The target is iron-binding zinc finger CDGSH type domain-containing protein.

Target sequence: MEYSEAEKPPTIQIVAEGPYFVTGGIELEDTERGKGASFEHYALCRCGHSQNKPFCDGKHKQANFADPGVF

Starting antibody Fv, with heavy chain (HC) and light chain (LC) each numbered sequentially: VH: EVQLVQSGAEVKKPGDSLKISCKGSGYNFTYSSIGWVRQKPGKGLEWMGIIAAGNGEARYSPSSLGQVSISVDKSISTAYLQWSSLKASDTAMYYCARRVFIPSGNDFTYILRYWGQGTLVTVSS VL: QSVLTQPPSVSAAPGQKVTISCSGSNSDLEDYFFSWYQQLPETAPKLLIYEDSKRPSGIPDRFSGSKSGTSATLGITGLQTGDEADYYCGTFDLVLHEFVFGTGTKVTVL

Here is the predicted structure of the unmutated complex.
């Protein structure tokens, strides 16, 4: 399963035990520099352990992050 | 069908400027990231950097930072790799590739799914 | 400084099996997925394997991938003369936000 191009609305998906998946080209802006740093599809840290914040780097697996991401 | 078509081969001299191109088709270019990969004669593949077509933000490998410029013109679905002053050591095949996001359960990766045909740049005095 | 090391070359007769290792020292690699790229002579690289072991459409099942720890392996069974190419492993370093290629392996069919 791969993402290539979006015919769907931009979405932030909360992934159980994992990151936020951001698809459809949502602009991610660094408020200190006021500059966008987003790519069209990316993952944001939910677990707090990423070494490349705000982006997910897979550390949620090592941390055994346990959150269903429902609200 | 996704295609990346690159500009033709270049023969240049040290000190020349150069801008090579990679035109995407068959997908929404604005929602893509285009990477550049260098292959020097007889050597392996080397990552140079990437650009998000939507906002023009580029990231460079340490060896490429300050040496080359990556840009886009999204109105014509084209990414560029540009030198202000070529060196003989810039002689290489240059590929563009489309990075694709691959979700996998609670994890993910990126791959280089679609590749251009390459642009040979020869720099000799 | 991620370095993915592959053997420079491997060779075997038609019909035989070859394997290509891809290893790195960075422990973060245990958590990353590997992909493999085939570069036939005078052509652009082509995606051969992704997510350690998955084949995109059109890639025959005689190409296989696996991963153990920080090492990935590409297997080619039923070796054919058309498989003579350079093979590169790769991963996306999520900390450095860079794609990293292996050193490359030339497969020669005897």
């Amino acid at each position: 399963m791969e993402y290539s191009e979006a015919e769907k609305p931009p979405t932030i998906q909360i992934v159980a035990e994992g990151p936020y998946f951001v698809t459809g080209g949502i602009e991610l802006e660094d408020t200190e520099r006021g500059k966008g740093a987003s790519f069209e599809h990316y993952a944001l840290c939910r677990c707090g352990h990423s070494q490349n914040k705000p982006f997910c780097d897979g550390k949620h697996k090592q941390a055994n992050f346990a959150d269903p991401g429902v609200f | 069908e996704v295609q990346l078509v690159q500009s033709g081969a270049e023969v240049k001299k040290p000190g020349d400027s150069l801008k090579i191109s990679c035109k995407g088709s068959g997908y929404n270019f604005t929602y893509s990231s285009i990477g550049w990969v260098r292959q020097k004669p007889g050597k392996g593949l080397e990552w140079m950097g990437i650009i998000a077509a939507g906002n023009g933000e580029a990231r460079y490998s340490p060896s490429s930072l300050g040496q080359v410029s990556i840009s886009v013109d999204k109105s014509i679905s084209t990414a560029y790799l540009q030198w202000s002053s070529l060196k003989a050591s810039d002689t290489a095949m240059y590929y563009c590739a489309r990075r694709v996001f691959i979700p996998s359960g609670n994890d993910f990766t990126y791959i280089l799914r679609y590749w251009g045909q390459g642009t040979l740049v020869t720099v000799s005095s | 400084q991620s370095v993915l090391t592959q053997p420079p070359s491997v060779s075997a007769a038609p019909g035989q099996k070859v394997t290509i290792s891809c290893s790195g020292s960075n422990s973060d690699l245990e958590d990353y997925f590997f992909s493999w790229y085939q570069q036939l002579p005078e052509t652009a690289p082509k995606l051969l394997i992704y997510e350690d072991s998955k084949r995109p459409s059109g890639i025959p099942d005689r190409f296989s991938g696996s991963k153990s720890g920080t090492s990935a392996t590409l297997g080619i069974t039923g070796l054919q003369t058309g498989d003579e190419a350079d093979y590169y492993c790769g991963t996306f370093d999520l900390v450095l936000h860079e794609f990293v290629f292996g050193t490359g392996t030339k497969v020669t069919v005897l």

Every structure and binding outcome described here is a computational prediction, not a measurement.

What does LC D28E do to binding, given that this CDR-L1 aspartate forms a salt bridge with target K59? Predicted affinity is about the same. The glutamate keeps the bridge, which suggests that either length of acidic side chain can reach the lysine. The starting design remains the running best.

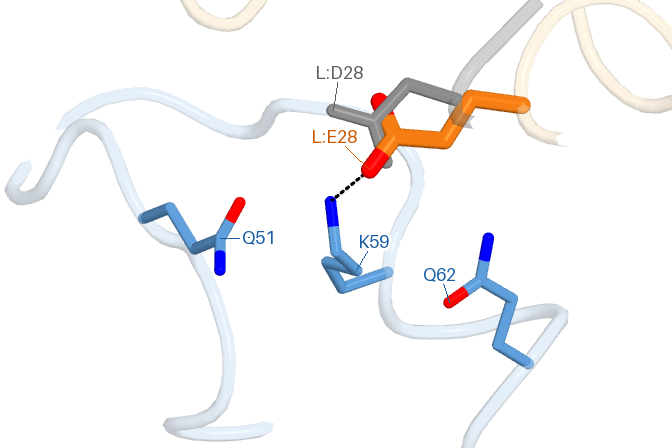
LC D28E near target Q51, K59 and Q62, with the old side chain in gray, the new one in orange and target residues in blue. Each close-up shows one of several predicted models, with close polar atoms joined by dashes; a bond that most other predictions lack is treated as absent in the text.

In CDR-H3, F101 nestles against target Y3, F21, H41 and Y42, while D107 forms a salt bridge with target K61. How does HC F101L+D107Y fare? The pair is predicted to diminish binding sharply and is dropped. No reliable pose emerges. Losing an aromatic ring from an aromatic patch could be responsible, as could losing the charge pair, and this variant cannot separate them.

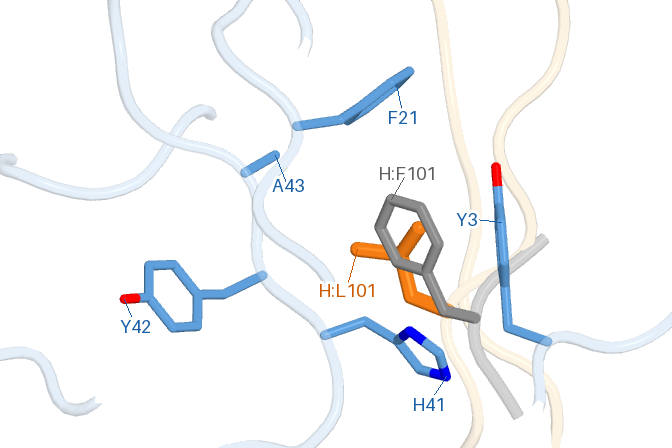
HC F101L with target Y3, F21, H41, Y42 and A43.

What follows from HC Y110Q, which replaces a CDR-H3 tyrosine hydrogen-bonded to the backbone of target H41? Predicted affinity hardly moves, so the running best stands. The glutamine makes no lasting contact, and HC R113 loses its salt bridge with target E2. However, HC R99 takes over the bond to H41 and LC H97 settles against target F55, which may compensate.

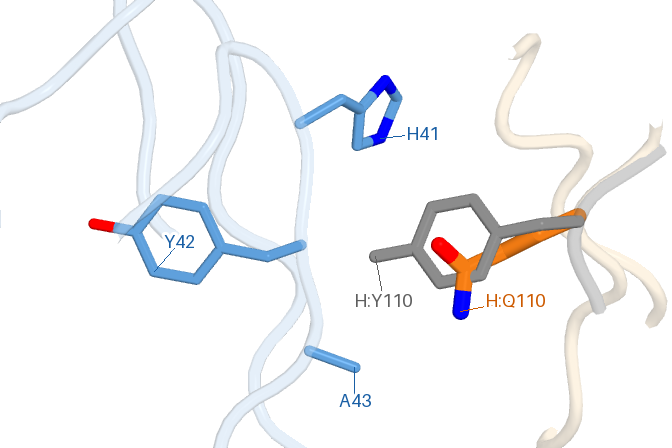
HC Y110Q beside target H41, Y42 and A43.

HC E57, in CDR-H2, lies against target K35 and pairs with its charge. Does shortening it with HC E57D matter? Binding is predicted to stay much as it is, and the edit is not kept. The aspartate only grazes the target loop from K35 to S38, so the lost salt bridge probably contributes little.

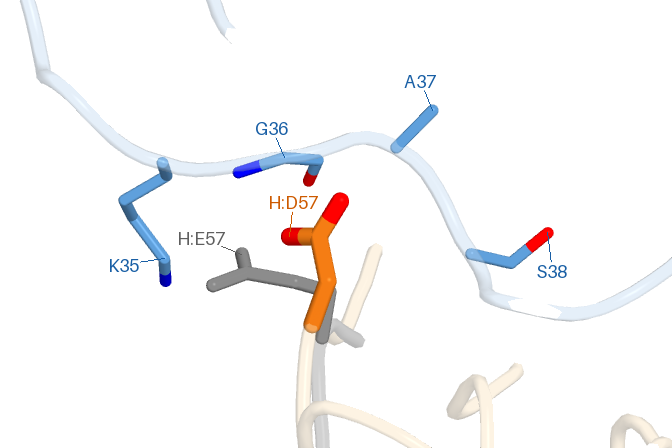
HC E57D alongside target K35, G36, A37 and S38.

How does HC S32K affect binding, when the original CDR-H1 serine just brushes target E40? Predicted affinity is lower, and the serine stays. The lysine only skims target E40 and H41, forming no salt bridge, while HC I102 and Y114 lose their contacts with target E2. The longer side chain may disturb neighboring loops without offering anything in return.

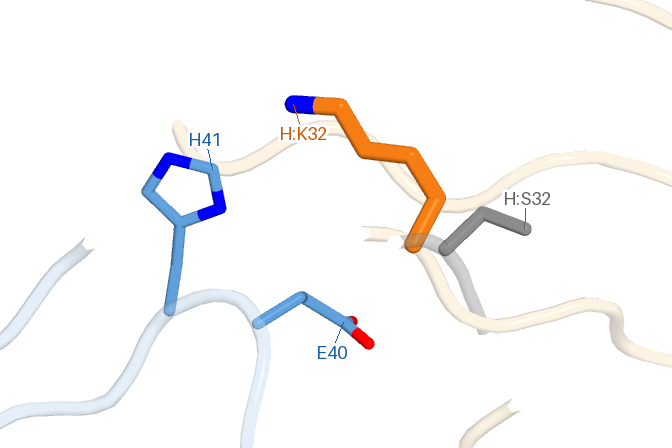
HC S32K near target E40 and H41.

In CDR-H3, N106 rests against target E17 and hydrogen-bonds to its backbone, while its own backbone bonds to target H60. What is the effect of HC N106L? The edit is predicted to diminish binding and is set aside. Leucine keeps the H60 bond and leans on target H60 and K61, but leaves E17. Elsewhere, LC D31 gains a salt bridge with K61, and HC V100 parts from target E2. The likely cost is the asparagine's amide, whose hydrogen bond leucine cannot reproduce.

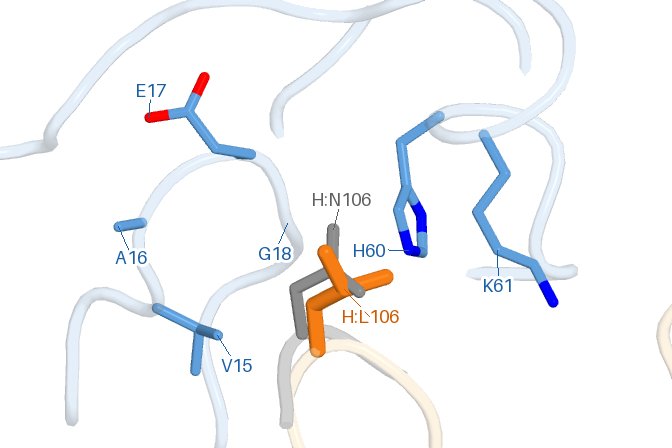
HC N106L among target V15, A16, E17, G18, H60 and K61.

LC D31, in CDR-L1, touches target Q62 and hydrogen-bonds to it. What happens with LC D31Y? Predicted affinity is essentially unchanged, as is the running best. The tyrosine lies along target K61 and Q62 and bonds to K61 through its backbone, apparently an even trade for the original hydrogen bond.

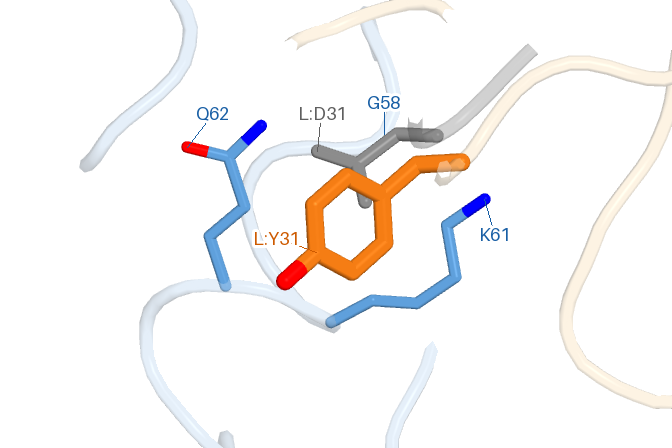
LC D31Y with target G58, K61 and Q62.

What about HC F101L+G105N, which changes both the phenylalanine contacting target Y3, F21, H41 and Y42 and a CDR-H3 glycine at the fringe of target V15 and F21? Predicted affinity is far lower, and neither edit is kept. The complex cannot be modelled with confidence. F101L is common to both paired variants so far, making it the leading suspect, but it is never tested alone, and replacing glycine could also strain the loop.

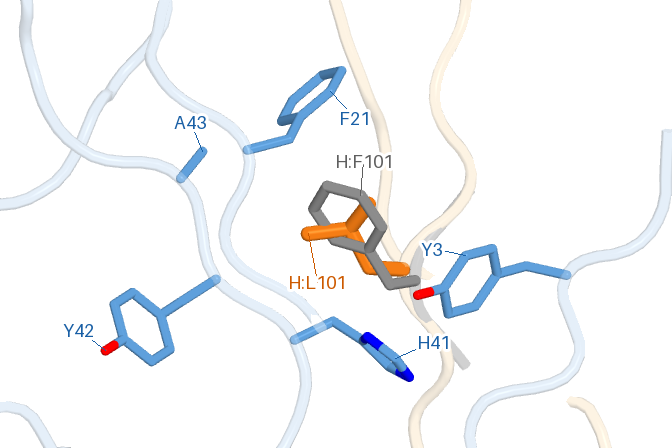
HC F101L amid target Y3, F21, H41, Y42 and A43.

HC N55, in CDR-H2, only grazes target G36, A37 and S38, and LC D31 hydrogen-bonds to target Q62. How does HC N55R+LC D31L compare with the running best? It is predicted to boost binding and becomes the new running best. The arginine forms a salt bridge with target E27 and stretches along K35, G36, S38 and F39. The leucine meets target K59, K61 and Q62, with a backbone bond to K61. Similar contacts bring no gain with LC D31Y, which hints that the arginine matters more, although neither edit is isolated.

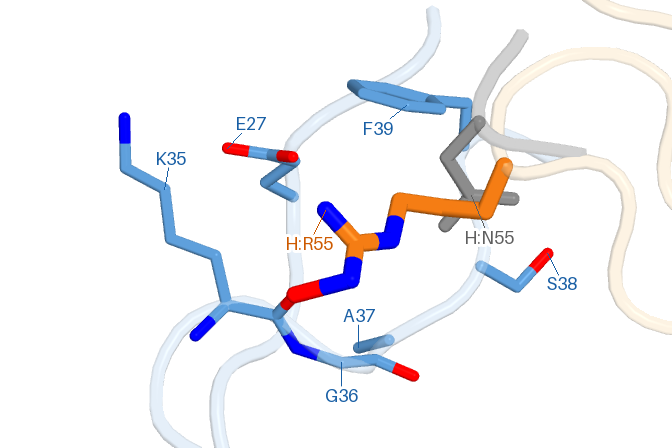
HC N55R with target E27, K35, G36, A37, S38 and F39.

With those two edits in place, what does LC H97Q do at a CDR-L3 position that has no consistent target contact? Binding is predicted to hold level, and the histidine is retained. The glutamine comes only fleetingly near target N52 and F55, probably too loosely to matter.

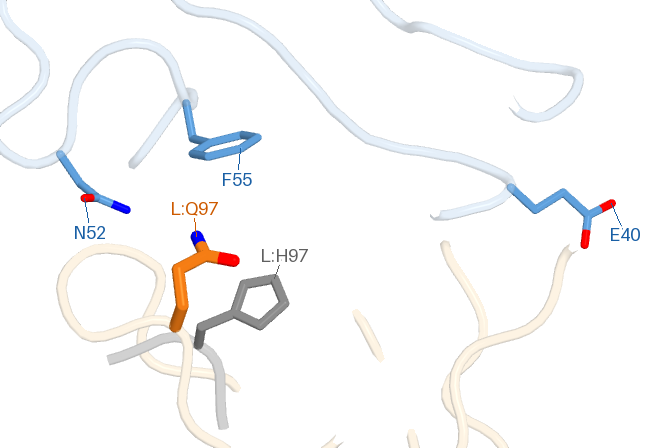
LC H97Q near target E40, N52 and F55.

How does HC G54Y+LC H97Y perform, putting tyrosines in place of that histidine and of a CDR-H2 glycine that just skims target F39? Predicted affinity is comparable, so neither edit carries forward. LC Y97 sits against target F39 and F55, while HC Y54 only brushes target G25 and E27. The contacts do not explain why the added aromatic packing yields no net gain.

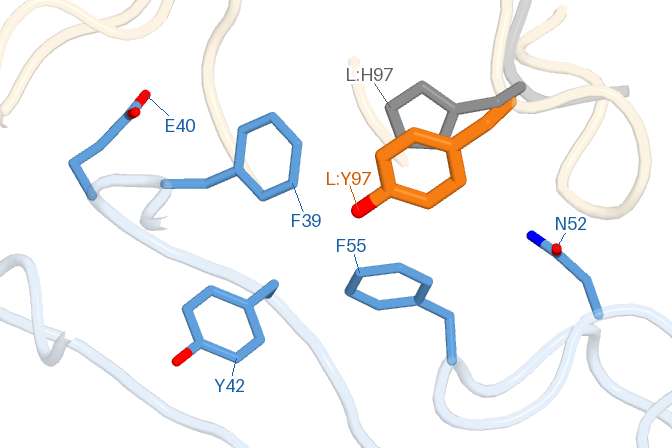
LC H97Y with target F39, E40, Y42, N52 and F55.

What is the result of HC Y110R, at the tyrosine that bonds to the backbone of target H41? A steep fall in affinity is predicted, and the tyrosine stays. There is no trustworthy pose to inspect. Since glutamine is tolerated here, losing the ring is unlikely to be the whole cause. A long, positively charged side chain may fit poorly, perhaps because HC R99 already lies near H41.

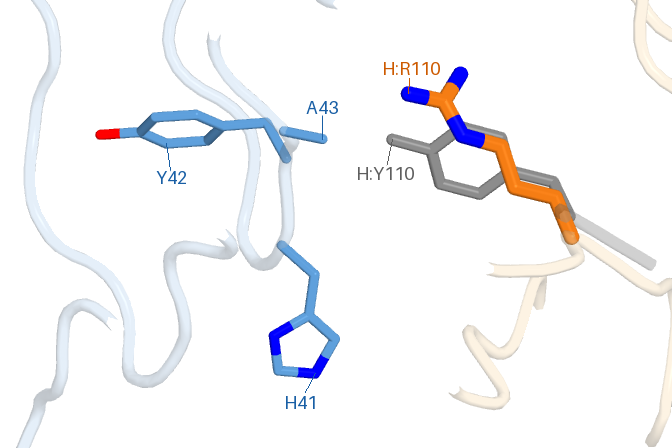
HC Y110R next to target H41, Y42 and A43.

LC V95, in CDR-L3, rests against target Q51 and D57. Does the slightly larger side chain of LC V95I make a difference? Predicted affinity is little changed, and valine is retained. Isoleucine keeps the D57 contact and exchanges Q51 for target N52, to which its backbone also bonds. Either branched hydrophobic residue seems to serve.

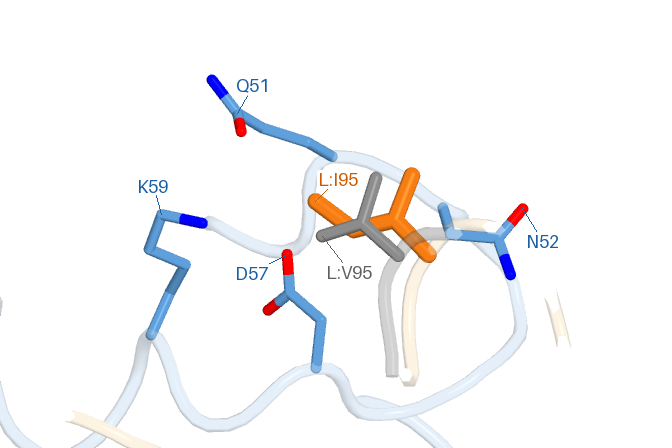
LC V95I with target Q51, N52, D57 and K59.

HC R99, at the base of CDR-H3, makes only glancing contact with target E40 and H41. What does HC R99F do? Predicted affinity is higher, and this variant becomes the running best. The phenylalanine settles against target F39, plausibly replacing a poorly paired charge with useful aromatic packing. In CDR-H1, N28 gains a hydrogen bond to target E7, and Y31 moves from target G25 to E7. HC R55 loses its salt bridge with target E27, so that bridge appears dispensable here.

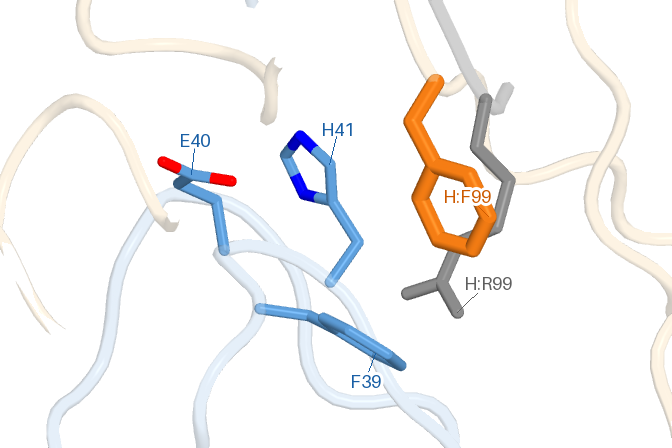
HC R99F beside target F39, E40 and H41.

In this running best, HC R113 of CDR-H3 forms a salt bridge with target E5. What comes of reversing its charge with HC R113D? The prediction is for about the same affinity, and the edit is not adopted. The aspartate touches target Y3 and hydrogen-bonds to it. HC S33 loses its hydrogen bonds to target E40, while HC A52 gains contact there. The target's N-terminal segment seems adaptable enough to offer alternative partners.

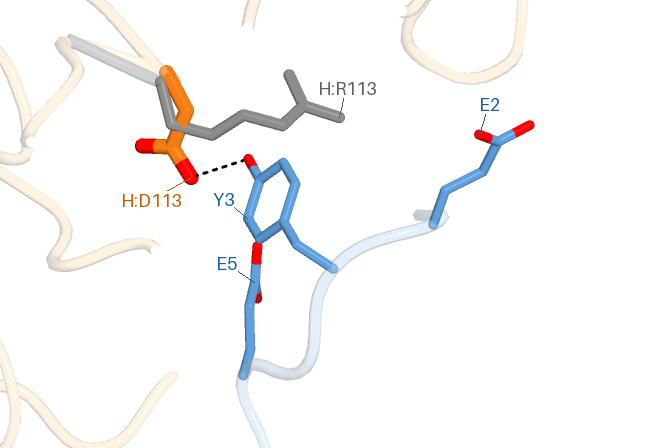
HC R113D near target E2, Y3 and E5.

The best design overall is HC N55R+R99F+LC D31L. Its predicted affinity is far higher than that of the starting design, and its interface is modelled with confidence.

Final sequence: VH: EVQLVQSGAEVKKPGDSLKISCKGSGYNFTYSSIGWVRQKPGKGLEWMGIIAAGRGEARYSPSSLGQVSISVDKSISTAYLQWSSLKASDTAMYYCARFVFIPSGNDFTYILRYWGQGTLVTVSS VL: QSVLTQPPSVSAAPGQKVTISCSGSNSDLELYFFSWYQQLPETAPKLLIYEDSKRPSGIPDRFSGSKSGTSATLGITGLQTGDEADYYCGTFDLVLHEFVFGTGTKVTVL

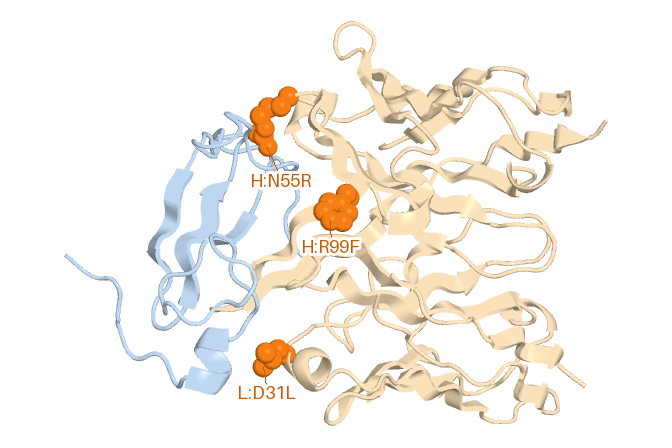
The whole final complex, with the target in pale blue, the binder in pale orange and side chains that differ from the start as orange spheres.

For this target, the predictions favor an aromatic core supplied by CDR-H3. HC F101 covers target F21, T23, H41 and Y42, HC F108 meets F21, A43 and C56, and HC F99 rests on F39. The contribution of F108 is inferred from contacts alone.

Around that core, they favor a hydrogen-bonding side chain at HC 106 for the backbone of target E17, a small residue at HC 32, and a neutral one, tyrosine or glutamine, at HC 110. Arginine at HC 55, reaching target E27 and F39, is favored as a pair with leucine at LC 31, lying along target K59 to Q62. There is more latitude at LC 28 and HC 57, where either acid serves, and at LC 95, LC 97 and HC 113.

The predictions argue against lysine at HC 32, leucine at HC 106 and especially arginine at HC 110. They also caution against leucine at HC 101, at least when combined with HC D107Y or G105N.